Interviewer: The starting design is an antibody Fv against a Bacteroides RelE/ParE family toxin from a type II toxin-antitoxin system.

The target is: MARLKIVWTETATIVLRRILTFYRVRNGNSKYSRSIYTMINDVLKLVAKYPYIYKATSVPNIRVFHCDYFKVYYRVLEEYILVEAIFDTRQDPDKAPF

The starting design is: VH: QVQLQESGPGLVKPSETLSLTCTVSGFSDSGYHDHWVRQAPGKGLEWLGVIDQLGDTDYNTPFTSRLTISVDTSKNQFSLKLSSVTAADTAVYYCARLDKDSRYHWGQGTLVTVSS VL: EIVLTQSPDFQSVTPKEKVTITCRASQSAIGVIHWYQQKPDQSPKLLIKHTDDSVSGIPSRFSGSGSGTDFTLTINSLEAEDAATYYCQQISVSHVTFGQGTKLEIK

The predicted pose of the binder on its target:
């Protein structure tokens, strides 16, 4: 299948790492962190194949999907998908990036 | 205006191969995927498989041993072959193109009857 | 592989009533749910995309909702022309799945 390359912003990478570390430490194991990482990557495989399969945001080329409590925002570009931000939906919705 | 049209024999004998071609016109975008979906009389929609512009396929599990989907991008066509057919393969066969906005453009469907 | 199970299989309904059709995924859906209407001898027609997004040209009486494994199509104030079979659909990386369908008839 034709698939766009997945690229992560530095900000989104840092946020993901913080989320995974938080649950690894809180839970005393990697089970939940691994499941969230796997879920996000599985959805990104779908996005690489079908860039517009998830909902649009108010910004035309930015789309959003949910993995558990987290919204993941990505930008569709001509040659790649750029993961822009991750937002914990349990926080203030006014702080969402898009 | 996007149009898809199925073509092929409407009657196929048991144990033979069902063969259909879909011709697409009025579509100029890239990033699409071409699907086959069928519907037995009085039954629901059944997804058969998909092919991309590079010829890579995914098939619904029950059909993996019998189904071949192919593409000819120079003719804007894609095709279905289903081998070893039985009466259970009698259905309306739809071709459909899934565009980059996740919307299908459907053909009108063609009835294929498997009968002696 | 995700299985989509719709409920009910069949419903006879009175015009102007509210109709609710459910779709349950066998596991939490990573993909989105789309809803289609199909009338006899016609190709399926997209009603709702992305679980709850409206589609241009579709009457506002159609709406969608749901998350996780449970999704709903709602027809607020049914009209006679809404007699049809309705399907939910999910697209995943290697599979496309349709629900078994829900047939609506007018009383």
């Amino acid at each position: 299948m034709a698939r766009l390359k997945i690229v992560w912003t530095e900000t989104a990478t840092i946020v993901l790492r913080r989320i995974l570390t938080f649950y690894r430490v809180r839970n005393g194991n990697s089970k939940y962190s691994r499941s969230i990482y796997t879920m996000i990557n599985d959805v990104l495989k779908l996005v690489a194949k079908y860039p517009y399969i998830y909902k649009a945001t108010s910004v035309p080329n930015i789309r959003v999907f949910h993995c558990d409590y987290f919204k993941v925002y990505y930008r569709v570009l001509e040659e790649y998908i750029l993961v822009e931000a991750i937002f914990d939906t349990r926080q203030d919705p006014d702080k969402a990036p898009f | 205006q996007v149009q898809l049209q199925e073509s092929g024999p409407g009657l196929v004998k048991p144990s033979e191969t069902l063969s259909l071609t879909c011709t697409v016109s009025g579509f100029s975008d890239s990033g699409y995927h071409d699907h086959w979906v069928r519907q037995a009389p009085g039954k629901g929609l059944e997804w058969l498989g998909v092919i991309d512009q590079l010829g890579d396929t995914d098939y619904n599990t029950p059909f993996t041993s019998r189904l071949t989907i192919s593409v000819d991008t120079s003719k804007n066509q894609f095709s279905l072959k289903l081998s070893s057919v039985t009466a259970a393969d009698t259905a309306v066969y739809y071709c459909a193109r899934l565009d980059k906005d996740s919307r299908y453009h459907w053909g009108q469907g063609t009835l294929v009857t498997v009968s002696s | 592989e995700i299985v989509l199970t719709q409920s009910p299989d069949f419903q006879s309904v009175t015009p102007k009533e509210k109709v609710t059709i459910t779709c349950r995924a066998s596991q939490s859906a990573i993909g989105v749910i789309h809803w289609y209407q199909q009338k006899p001898d016609q190709s399926p027609k997209l009603l709702i995309k992305h679980t709850d997004d409206s589609v241009s040209g579709i009457p506002s009486r159609f709406s969608g909702s749901g998350s996780g494994t449970d999704f709903t199509l709602t027809i607020n104030s049914l009209e006679a022309e809404d007699a049809a079979t309705y399907y939910c659909q999910q697209i995943s990386v290697s599979h496309v799945t349709f629900g078994q369908g829900t047939k609506l008839e007018i009383k």

How does it sit?

Designer: Every structure and outcome here is a computed prediction, with no assay behind it. HC and LC mark the binder's heavy and light chains, each numbered sequentially.

HC Val50, Asp52, Asp56 and Asp58 surround target Met1, and HC Asp58 forms a salt bridge with target Lys49. HC His33, HC Leu98 and LC Ile91 meet target Tyr50. LC His50 lies along the target loop from Tyr52 to Lys55, while LC Ile30 and Val93 rest on the neighbouring helix.

Interviewer: Each round is compared with the baseline, the best design so far. Where does HC D56S with LC V32P fall: stronger binder, weaker binder or no change?

Designer: Stronger binder, by prediction, so it becomes the baseline. HC Ser56 gives up the aspartate's packing and hydrogen bond with target Met1, and nearby contacts also lapse. LC Pro32 lies against target Ile53 and Tyr54, as valine does. The contacts don't explain the gain, though proline may steady its loop.

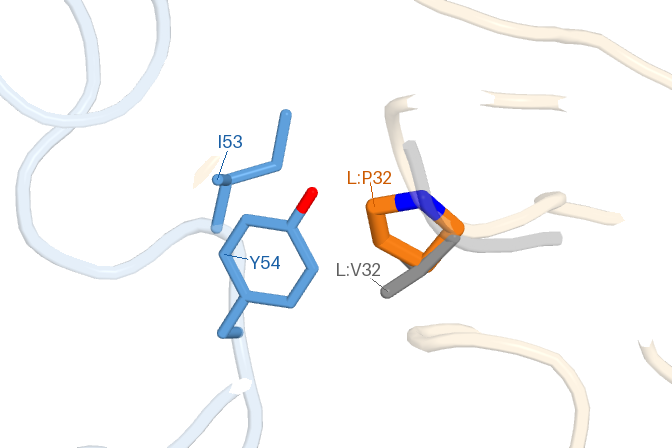
LC V32P beside target Ile53 and Tyr54, with the old side chain gray, the new one orange and target residues blue. Here and below, any dashes link polar atoms that lie close in one sampled model; the description keeps to bonds found in a majority of the models.

Interviewer: In the model, does HC D52M/L54I tighten or loosen the complex?

Designer: It loosens the modelled complex, so the baseline stays. HC Met52 reaches target Ala2 and Lys49, where aspartate only grazes Ala2, and HC Ile54 keeps leucine's contact with target Ala2. The added contact doesn't explain the loss; perhaps an acid better suits the target's amino terminus.

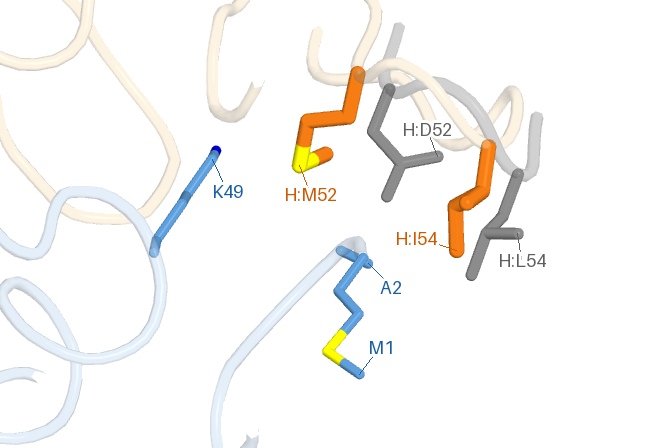
HC D52M/L54I with target Met1, Ala2 and Lys49.

Interviewer: Would the binder bind better or worse after HC T57A with LC I30P/H95T?

Designer: Better, the prediction says, and all three carry forward. LC Pro30 keeps isoleucine's packing against target Asp42 and Val43, though here without the backbone hydrogen bond to target Tyr54. The other changed residues make little or no contact. HC His33 and Val50 gain contact with target Met1, and HC His33 bonds to the target's Lys49 backbone, so the benefit may be indirect.

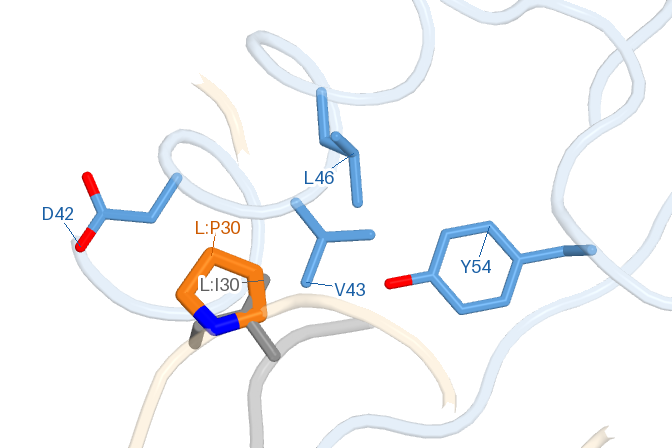
LC I30P with target Asp42, Val43, Leu46 and Tyr54.

Interviewer: Is HC H33V/I51Y with LC H50W likely to gain or lose affinity?

Designer: Likely to lose a great deal of predicted affinity. HC Val33 still meets target Tyr50 but lacks histidine's contact with target Met1 and its bond to the Lys49 backbone. HC Tyr51 makes no lasting contact, and LC Trp50 retains histidine's. Losing the polar ring at HC 33 is a plausible cause, but it isn't isolated.

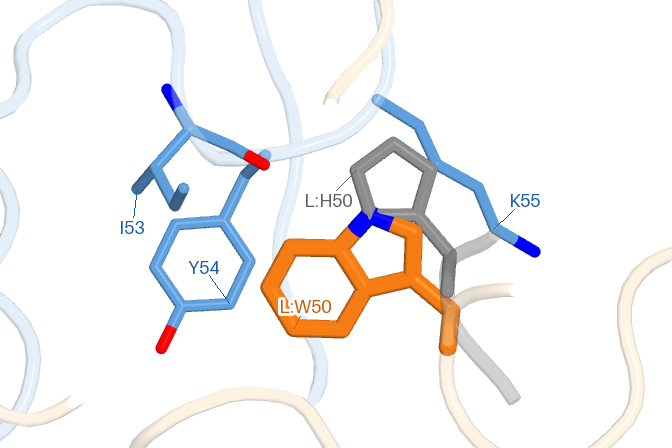
LC H50W with target Ile53, Tyr54 and Lys55.

Interviewer: Could HC G31S/D99L/K100E give the binder a tighter hold?

Designer: Yes, a tighter predicted hold, making this the baseline. HC Ser31 settles against target Tyr52, which glycine only brushes. HC Glu100 keeps lysine's contact with that ring and its backbone bond to target Arg63, while HC Leu99 has no stable contact. HC Ser102 gains a bond to the target's Tyr52 backbone. An acid may suit the nearby arginine better than lysine does.

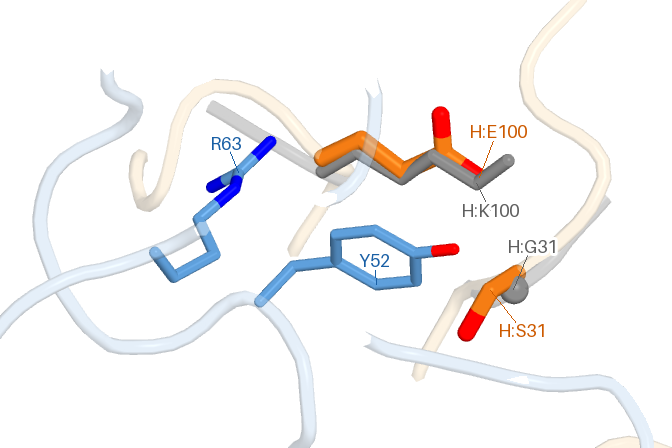
HC G31S/K100E with target Tyr52 and Arg63.

Interviewer: Will the target be bound less tightly after HC H33F/S56I with LC H50Q?

Designer: Yes, far less tightly in the model. HC Phe33 and Ile56 preserve packing, but their nonpolar side chains lose the hydrogen bonds to the target backbone at Lys49 and Met1, respectively. LC Gln50 adds a bond to the target's Tyr54 backbone, while HC Glu100 loses its bond to target Arg63. The polar losses may outweigh the gains.

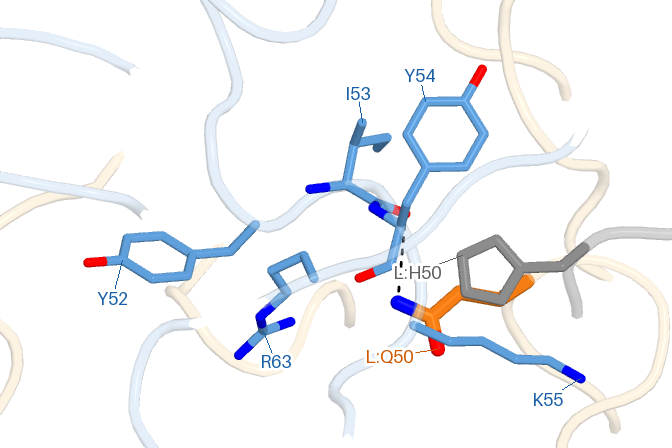
LC H50Q with target Tyr52, Ile53, Tyr54, Lys55 and Arg63.

Interviewer: How would you sort HC S31G/S56D with LC P30V: stronger, weaker or no change?

Designer: No real change is predicted, so the baseline stays. HC Gly31 has less contact with target Tyr52, HC Asp56 touches target Met1 without serine's hydrogen bond, and LC Val30 matches proline's contacts. Both HC changes restore starting residues, suggesting neither serine is essential.

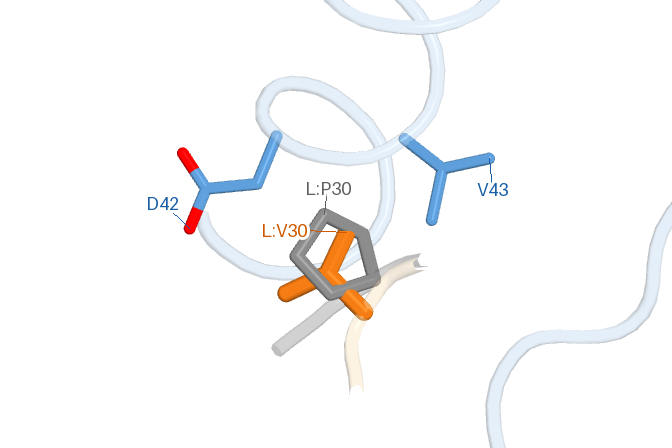
LC P30V with target Asp42 and Val43.

Interviewer: Does HC E100D with LC S92Y tighten or loosen the modelled complex?

Designer: It loosens it greatly in the model, with no reliable placement from which to read new contacts. In the baseline, HC Glu100 lies against target Tyr52, and LC Ser92 skims target Leu46 and Tyr50. Aspartate may be too short, or tyrosine too bulky.

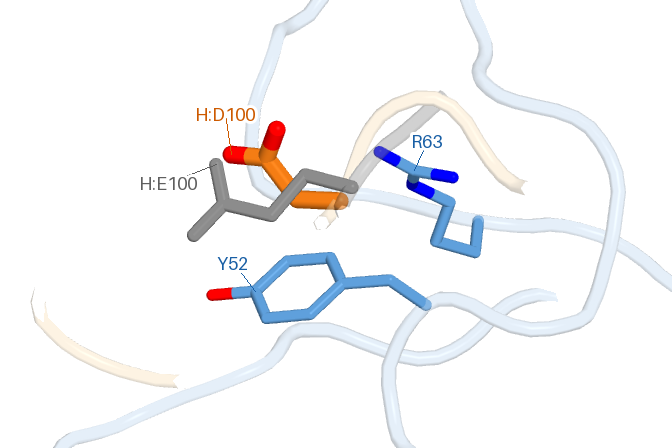
HC E100D with target Tyr52 and Arg63.

Interviewer: Would binding be better or worse after HC S31L/V50F with LC H50Y?

Designer: Much worse, by prediction, and the binder's position becomes uncertain. In the baseline, HC Ser31 meets target Tyr52, HC Val50 meets target Met1, and LC His50 bonds to the target's Ile53 backbone. Every replacement is larger, so crowding is a reasonable guess.

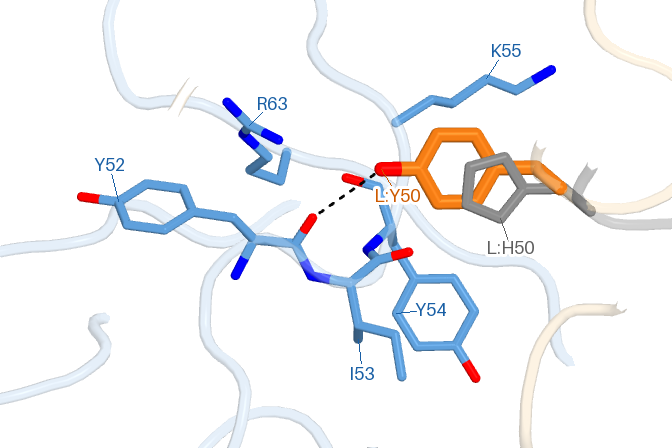
LC H50Y with target Tyr52, Ile53, Tyr54, Lys55 and Arg63.

Interviewer: Assess HC S56W/D58H with LC S92I. Does it gain or lose affinity?

Designer: It is expected to lose affinity heavily, and no trustworthy arrangement emerges. The changes remove the HC Ser56 hydroxyl that bonds to target Met1 and the HC Asp58 charge that pairs with target Lys49. LC 92 again grows larger. Any of these could contribute.

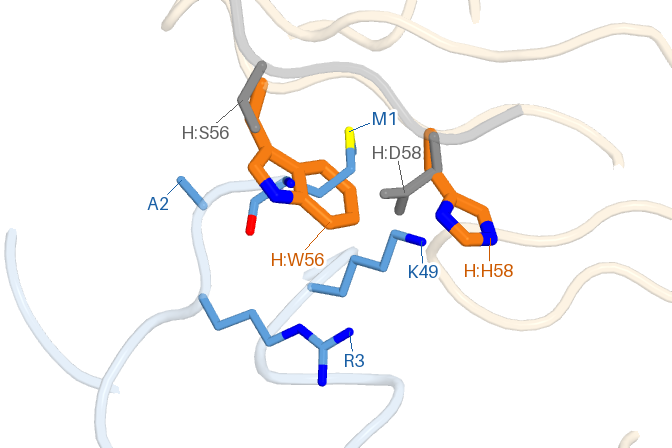
HC S56W/D58H laid onto the earlier design's pose, with target Met1, Ala2, Arg3 and Lys49.

Interviewer: Could HC I51A/D58I/S102I give a tighter hold?

Designer: No, a far looser predicted hold. HC Ile58 still touches target Met1 but loses the salt bridge to target Lys49. HC Ile102 rests against target Tyr52 and Ile53 without serine's bonds to their backbone. HC 51 stays marginal. Hydrophobic contact seems a poor substitute for these polar links.

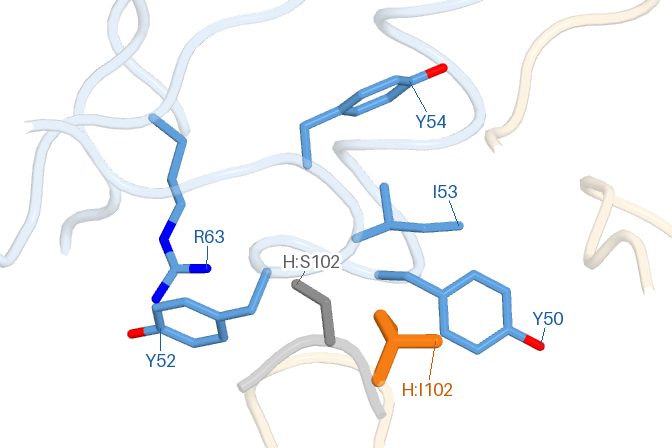
HC S102I with target Tyr50, Tyr52, Ile53, Tyr54 and Arg63.

Interviewer: Will the target be bound less tightly after HC S31G with LC P30I/S94D?

Designer: No, about equally tightly in the model, and the baseline stands. LC Ile30 reproduces proline's contacts with target Asp42, Val43 and Tyr54. HC Gly31 again eases off target Tyr52, and LC Asp94 loses serine's faint touch on target Lys49. These positions look fairly tolerant.

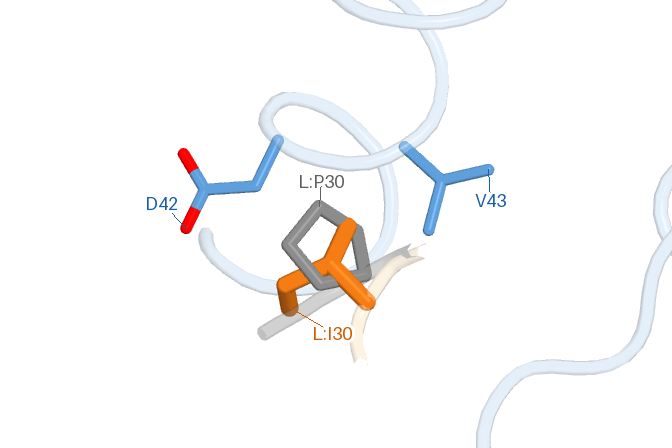
LC P30I with target Asp42 and Val43.

Interviewer: Which bin takes HC S31G/S56G with LC S94G: stronger, weaker or no change?

Designer: Weaker binder, as computed. HC Gly31 leaves target Tyr52, and HC Gly56 loses serine's bond to target Met1. Beside LC Gly94, LC Val93 trades its backbone bond to target Lys49 for packing. Since HC S31G also appears in neutral rounds, the other glycines are likelier causes, perhaps through added flexibility.

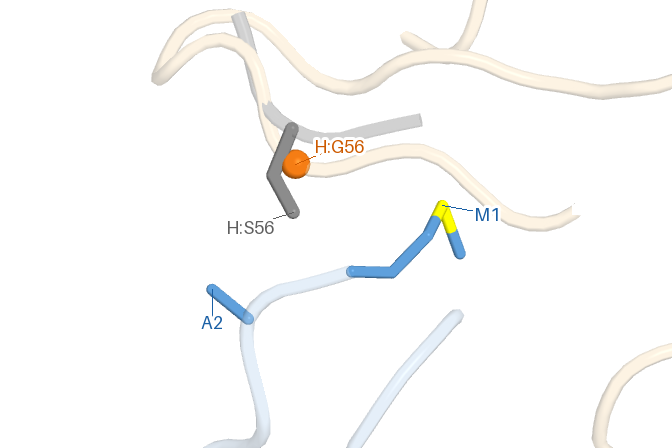
HC S56G with target Met1 and Ala2.

Interviewer: Does HC D52R with LC D53M tighten or loosen the complex?

Designer: It loosens the modelled complex sharply. HC Arg52 bonds to target Tyr50 but abandons aspartate's contacts with target Met1 and Ala2, and brings positive charge close to target Lys49. HC His33 and Val50 also lose target Met1. LC Met53 still lies against target Lys55, so repulsion and disruption around the arginine seem the likelier explanation.

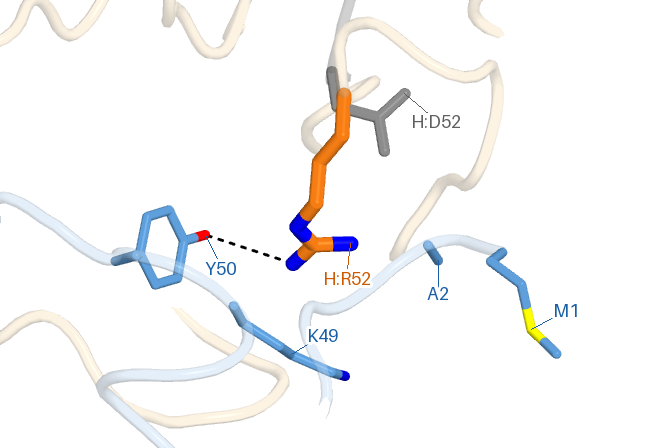
HC D52R with target Met1, Ala2, Lys49 and Tyr50.

Interviewer: Would the binder do better or worse after HC V50W/S102G?

Designer: Far worse, according to the prediction. HC Trp50 meets target Lys49 and Tyr50 instead of Met1, and HC His33 loses its bond to the target's Lys49 backbone. HC Gly102 lacks the hydroxyl that bonds to target Tyr52 and Ile53. Both the added bulk and the missing hydroxyl may matter.

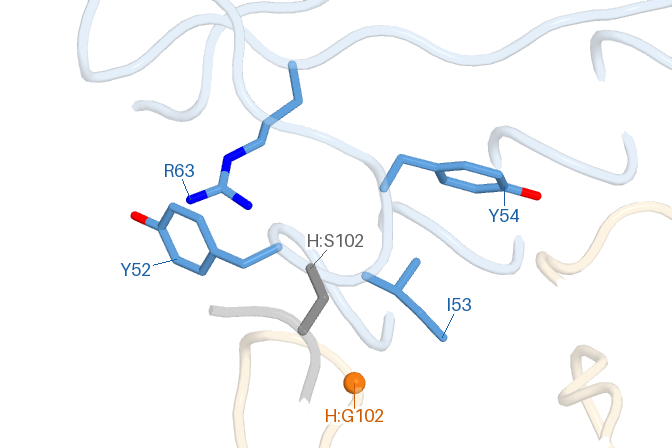
HC S102G with target Tyr52, Ile53, Tyr54 and Arg63.

Interviewer: Which design is best overall?

Designer: The baseline from round five, carrying HC G31S/D56S/T57A/D99L/K100E and LC I30P/V32P/H95T. It is predicted to bind far better than the start.

Its sequence is: VH: QVQLQESGPGLVKPSETLSLTCTVSGFSDSSYHDHWVRQAPGKGLEWLGVIDQLGSADYNTPFTSRLTISVDTSKNQFSLKLSSVTAADTAVYYCARLLEDSRYHWGQGTLVTVSS VL: EIVLTQSPDFQSVTPKEKVTITCRASQSAPGPIHWYQQKPDQSPKLLIKHTDDSVSGIPSRFSGSGSGTDFTLTINSLEAEDAATYYCQQISVSTVTFGQGTKLEIK

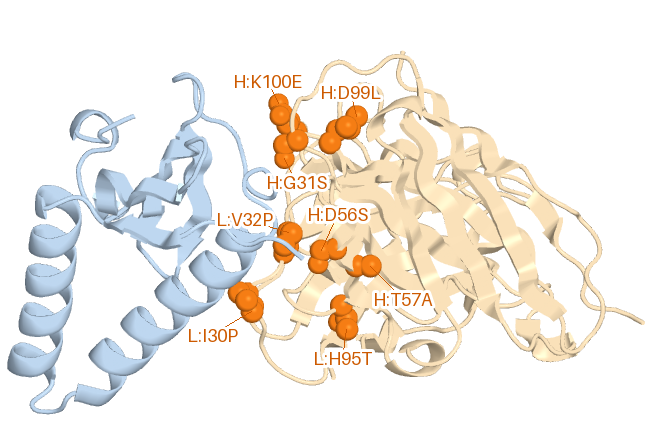
The whole final complex, with the target pale blue, the binder pale orange and side chains that differ from the start as orange spheres.

Interviewer: What does this target want from a binder?

Designer: Because changes come in groups, individual preferences are inferences. The predictions favor polar side chains that bond to the target's backbone: HC His33 to Lys49, HC Asp52 to Ala2, HC Ser102 to Tyr52 and Ile53, and LC His50 to Ile53. They also favor HC Asp58 pairing with target Lys49, and HC Glu100 beside target Tyr52 and Arg63.

Aliphatic side chains supply much of the packing: HC Val50 on target Met1, HC Leu98 and LC Ile91 on target Tyr50 and Ile53, LC Pro32 on target Ile53, and LC Val93 on the helix. LC 30 accepts proline, valine or isoleucine, HC 31 serine or glycine, and HC 56 serine or aspartate.

The predictions disfavor designs with bulky residues at HC 50 or LC 92, larger rings at LC 50, positive charge at HC 52, or no polar group at HC 33, 58 or 102.